# Shaping a minibinder against an archaeal NYN domain

An arginine stands out from a helix of the target, with isoleucines and leucines beside it and further arginines nearby, so that charged and oily surfaces lie close together. The target is an NYN domain-containing protein from a Candidatus Aenigmatarchaeota archaeon, and the binder is a helical miniprotein of 67 residues.

Target sequence: MDKAAVFIDNGYFKRVLRATSAQGINLEAFSKWLCSRVNAEWYRTYFYDCMPHQSNPPTDQERQMFSRMNRFIYSIGKLPRFQVRMGRLIRLPDGHFKQKGVDIQLTIDLLRLSLRRDIQKAILVACDSDFVPAVQEARNEGVLVFACFSRAGGCGIHDELHTNCDDRIELKAESFNEMKFLPDGR

Starting binder: SSAEAEIDRKLRELLEKNFDDPKNQDKILDRYLALKEDIRRRYGISEETFIKKFVRVFRILKNLAEK

Predicted structure:
């Protein structure tokens, strides 16, 4: 049976969960569900996120948000077959902060697995065209790449990412209802 | 071009012989972000072009390491 890896851009995934009113999603169950949809054995899930901004010194709210995020990330890192990758907050010239590095972190992970032939299928829970170069190279190595996205609530996927993937999995509210009742998440 | 040769050389230096070790990925990220900004300032290349160059160099070096 083919092996699949799941790549979750959590910045996008949070928007999808909000748009579909999904709650209490077990990420292990979600990963298994995705891999079953493409007729593959679940190999590993990569989870990409950034820490929230902190002032110097941080406010009480910022400290609490940071602490909650740390606990969440720690719990994800303890899940079997999960790898967490954290991006960076970069200060822009206008004083705003931007999350950077998720695209390159995902790119490295996808390329490593594709070039080693550890997987035959890749499932990207993402919407951004920044991932297209990585997708193109994984496909050149013979990996089938699936775009996993939602159209709910103004969610979408950039046309360039959509057209460069081999196939797609659309997430709807009913998709998540099914997962809420999976008992072990494996 | 001279710019393309410099970018290629710096990408190869960024991806040293241990580049595919997962333990080095945070260091690679930090080096990548710094190099991307430096190259953007000096040559004006887009982020899309830069990541395409990275992907090509990564593939070449990974293939060489397996031989």

Structures and outcomes here are all computed, with each effect judged by comparing predicted interfaces and nothing measured. Below, residues numbered up to 67 are the binder's, and higher numbers are the target's.

The arginine is R112, which initially hydrogen-bonds with the binder's D20 and Q25. The binder's second helix runs past R85, R88 and Q105, while its third covers I104, I108, L111 and P133. Each trial alters the running best, at first the starting design.

## D20E and L29Y

With D20E and L29Y, the binder is far less likely to bind, by the model. Previously, D20 makes a backbone hydrogen bond with R112, and L29 rests against R88, G101 and Q105. The variant cannot be placed reliably, so its contacts are unknown. Tyrosine may be too bulky here, but either change could be responsible.

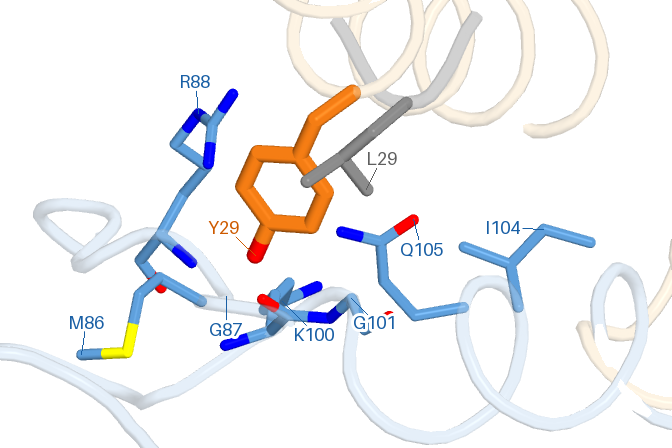
L29Y, with the variant laid onto the earlier pose near R88, G101 and Q105, showing the old side chain in gray, the new in orange and target residues in blue. Each close-up shows one of several predicted models, with close polar atoms joined by dashes; the discussion ignores those that don't recur across predictions.

## D21E and E47D

D21E and E47D leave the predicted chance of binding about the same. Both keep their negative charge, and the positions only graze R112 and K100, respectively, before and after. D20 loses its hydrogen bond with R112 and I51 reaches D103, with no evident net effect.

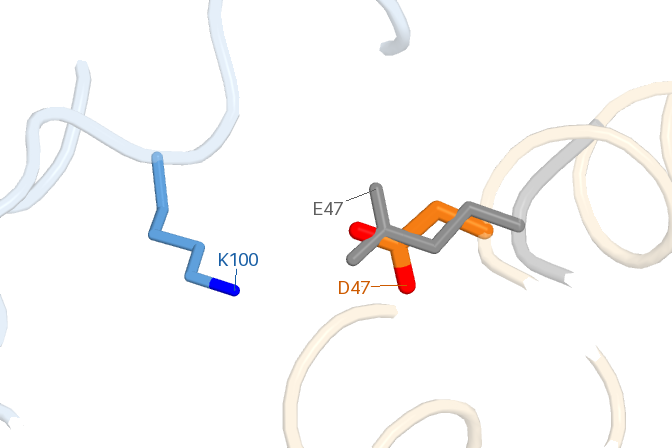
E47D beside the target's K100.

## Q25L and L29T

The model finds Q25L with L29T about as likely to bind as the running best. Leucine gives up the hydrogen bonds of Q25 to R85, Q105, D109 and R112, yet still lies against R85, Q105 and I108. The smaller threonine keeps R88 and Q105 but loses G101. New backbone hydrogen bonds, from F19 to R112 and D26 to R88, may compensate.

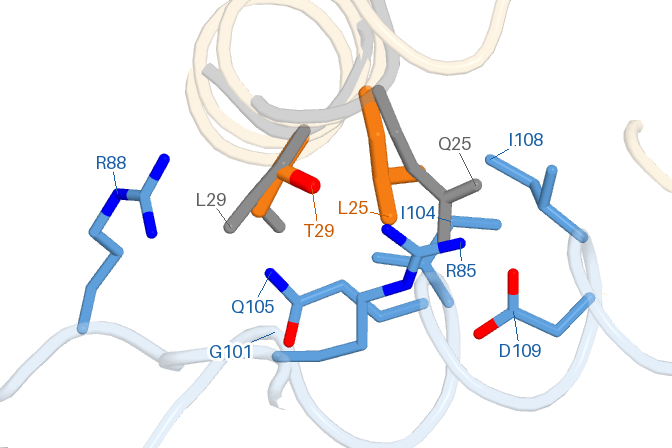
Q25L and L29T among the target's R85, R88, Q105 and I108.

## L29F and F58Y

L29F and F58Y make binding far less likely in the model. F29 trades R88 and Q105 for G87 and I104, while Y58 keeps L111 and L115 but loses I108. The hydrogen bond from Q25 to Q105 and the contact of L33 with R88 also go, suggesting that the ring at 29 unsettles the second helix.

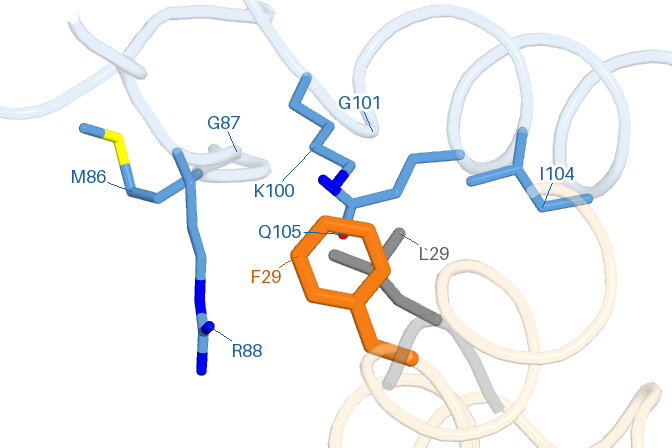
L29F near the target's G87, R88, G101 and I104.

## F58K and K62R

The variant carrying F58K and K62R is also much less likely to bind, by the model, which finds no dependable placement for it. F58 had covered I108, L111 and L115, and K62 had touched L115 and R116. Putting a charge on an oily patch flanked by arginines is the likelier cause, though neither change is tested alone.

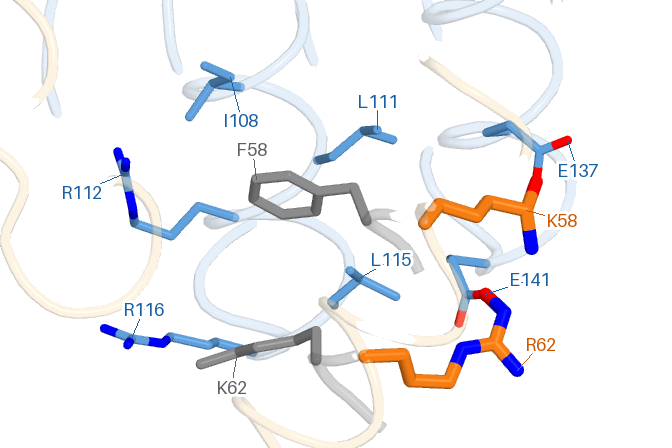
F58K and K62R facing the target's I108, L111, L115 and R116.

## I51L and F58W

Together, I51L and F58W make the binder more likely to bind, by the model, and the variant becomes the running best. Position 51 keeps P133 and exchanges I104 for T107. Tryptophan holds I108 and L111 while releasing L115, and I28 now reaches I108. The nonpolar surfaces may fit more closely, but the credit cannot be divided.

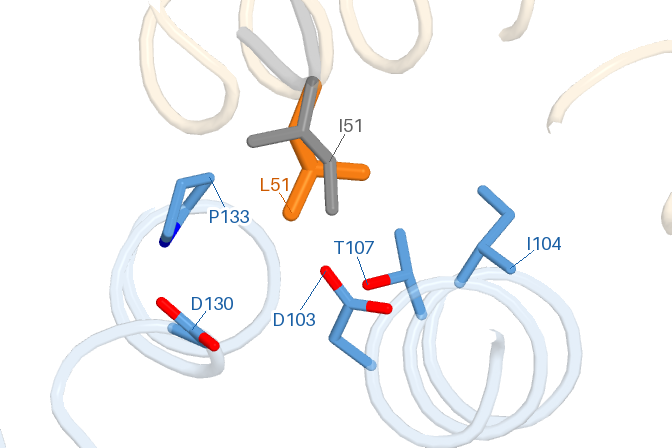
I51L near the target's I104, T107 and P133.

## L29F and W58F

Predicted binding becomes far less likely with L29F and W58F. F29 adds G87 and I104 to the leucine's partners, while position 58 swaps I108 for L115. D20 loses both its hydrogen bond and the salt bridge it makes with R112 in the running best. Touching more of the target evidently need not mean fitting it better.

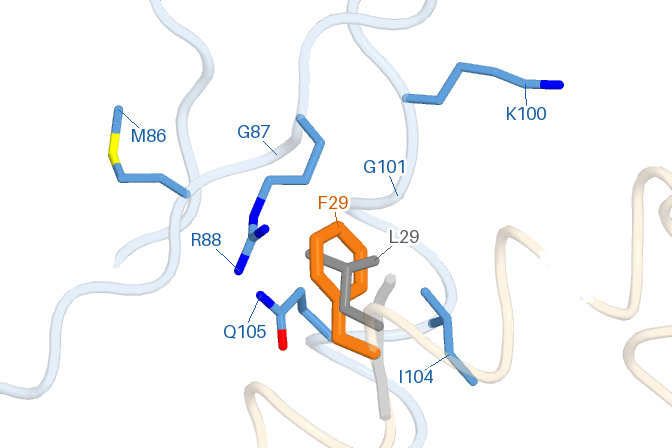
L29F against the target's G87, R88, I104 and Q105.

## F19Y and E48P

F19Y with E48P is less likely to bind, according to the model. Position 19 goes from brushing R112 to making a backbone hydrogen bond with it, but D20 loses its bonds to that arginine and Q25 its bond to R85. Proline removes a negative charge near E160, yet scarcely meets P133 and may strain the third helix.

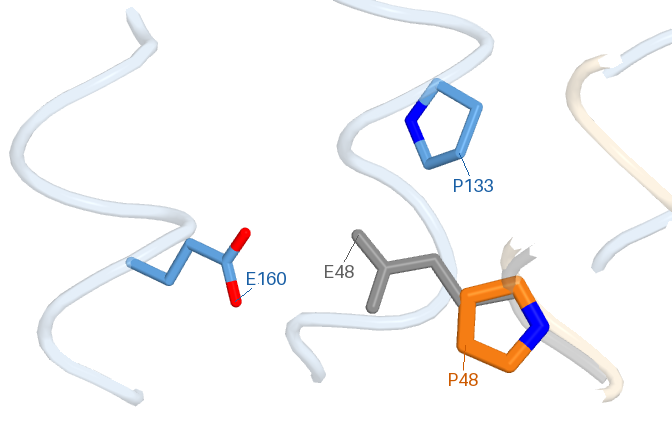
E48P near the target's P133 and E160.

## L29Y and Y32I

After L29Y and Y32I, the modelled likelihood of binding falls sharply. Y29 leaves R88 and G101 and hydrogen-bonds to R85, D109 and R112, the partners of Q25 in the running best. I32 touches I104 as the tyrosine did. D20 loses its hold on R112 and R116, so the new bonds seem to come with a shifted helix.

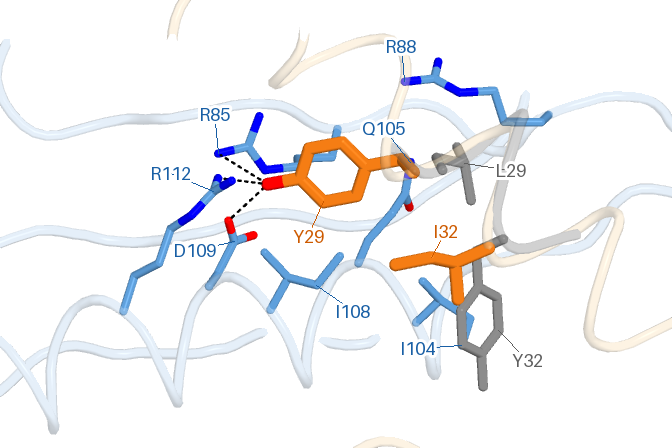
L29Y and Y32I with the target's R85, I104, D109 and R112.

## D21N and E47D

The model rates D21N with E47D less likely to bind. Position 21 remains at the fringe of R112, and D47 preserves the salt bridge that E47 now makes with K100. Nearby, however, D20 and P22 both lose R112. Removing a negative charge may disturb this loop, though the changed residues' own contacts do not explain the result.

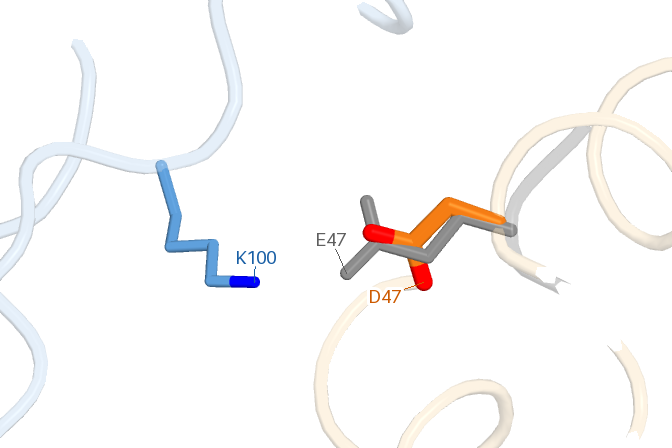
E47D next to the target's K100.

## E48R and V55I

E48R and V55I yield a design more likely to bind, by the model, and both are carried forward. E48 had sat near the like-charged E160. Arginine forms a salt bridge with it, hydrogen-bonds to the backbone of S129 and leans on P133. I55 adds T107 and P133 to the valine's contacts with L111 and E137. Charge matching and fuller packing may both contribute.

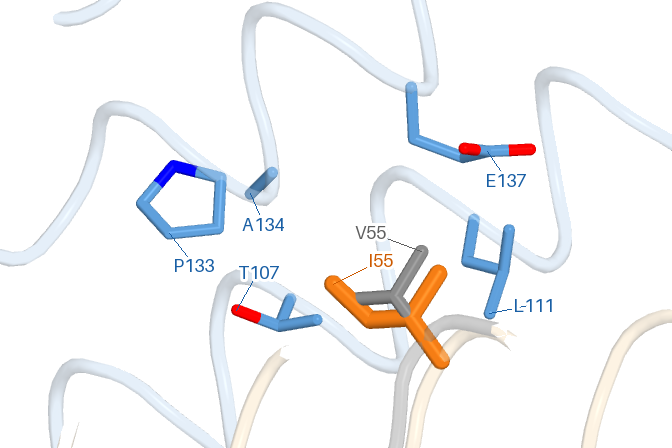
V55I among the target's T107, L111, P133 and E137.

## L29F and R48E

With L29F and R48E, binding is predicted to be less likely. Glutamate gives up the bonds to E160 and S129 and only skims P133. F29 again spreads onto G87 and I104, as D20 loses R112 and Q25 its hydrogen bond to R85. Either change could account for the decline.

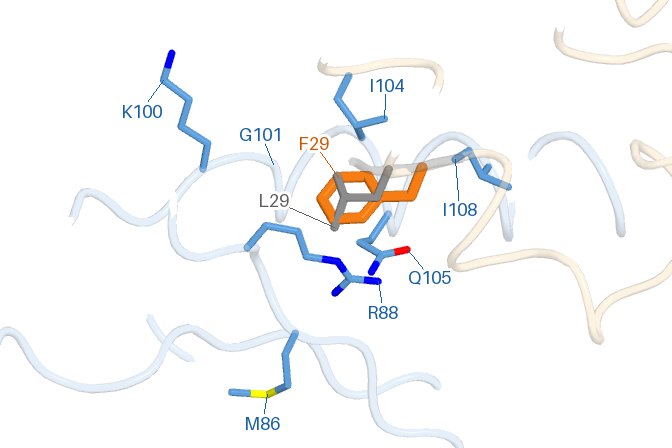
L29F beside the target's R88, G101, I104 and Q105.

## P22D and F54I

P22D and F54I leave the binder far less likely to bind in the model. Proline had rested on R112, whereas aspartate pairs with R85 and approaches the like-charged D109. I54 hardly reaches I104 and I108, which phenylalanine had covered. The salt bridges from D20 to R112 and D26 to R88 vanish, suggesting wider disruption.

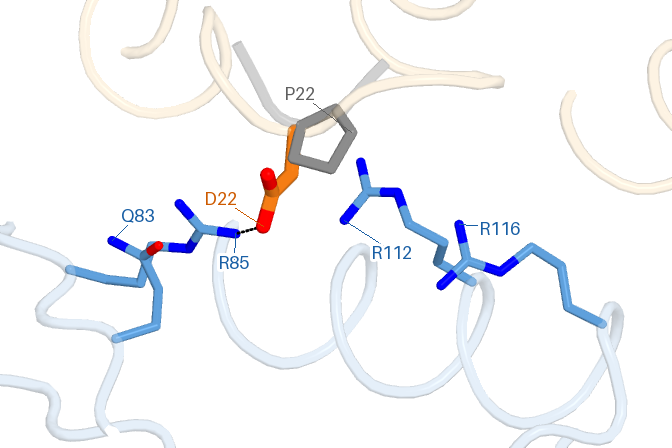
P22D near the target's R85 and R112.

## L51I and W58Y

L51I and W58Y make little difference to the modelled chance of binding, and the running best stays. I51 keeps T107 and P133 and adds I104, while Y58 keeps L111 and trades I108 for L115. Tyrosine is tolerated here, which points toward L29F in the earlier pairing with F58Y, although the backgrounds differ.

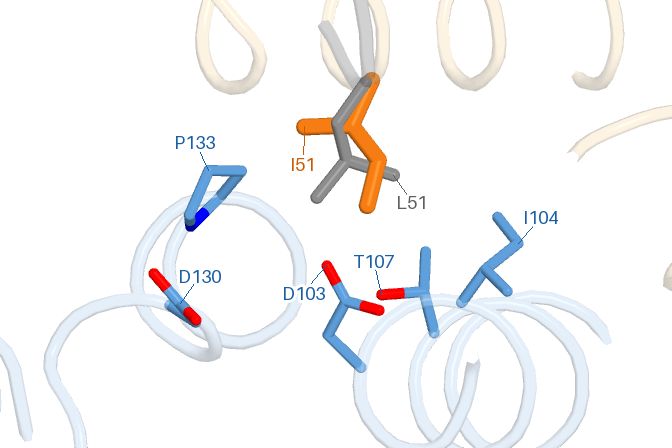
L51I with the target's I104, T107 and P133.

## P22V and L51A

By the model, P22V with L51A is much less likely to bind. Position 22 leaves R112 for a backbone hydrogen bond with R85, and D20 loses its salt bridges to R112 and R116. Alanine makes no lasting contact where leucine met T107 and P133. A loosened helix start and an unfilled hollow are both plausible causes.

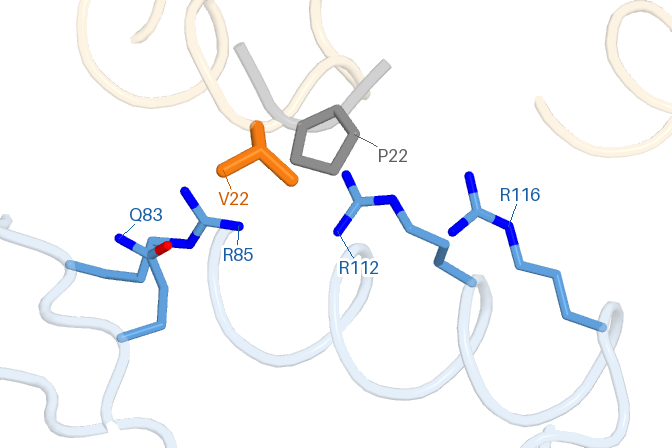
P22V near the target's R85 and R112.

## The resulting design

The best design overall carries E48R, I51L, V55I and F58W, all in the third helix. It has a confidently predicted interface and is far more likely to bind than the start, by the model.

Final binder: SSAEAEIDRKLRELLEKNFDDPKNQDKILDRYLALKEDIRRRYGISERTFLKKFIRVWRILKNLAEK

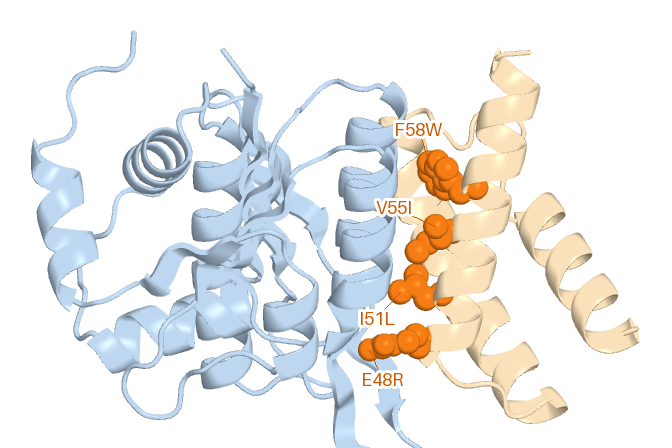
The final complex, with the target in pale blue, the binder in pale orange and side chains that differ from the start as orange spheres.

## What the target asks of a binder

The predictions favor a nonpolar face over the target's I104, T107, I108, L111 and P133: leucine or isoleucine at binder position 51, phenylalanine at 54, isoleucine at 55 and an aromatic ring at 58. Around it they favor complementary charges, with R48 facing E160, R59 facing E137 and E141, D26 and D30 facing R88, and D20 facing R112 and R116. Q25 supplies hydrogen bonds, although leucine is tolerated there alongside T29.

Position 29 appears to need a modest side chain, since every variant with a ring there fares worse. The predictions also discourage replacing P22, shrinking 51 or 54, placing lysine at 58, and putting proline or glutamate at 48. Because the changes come in pairs, each of these preferences remains an inference.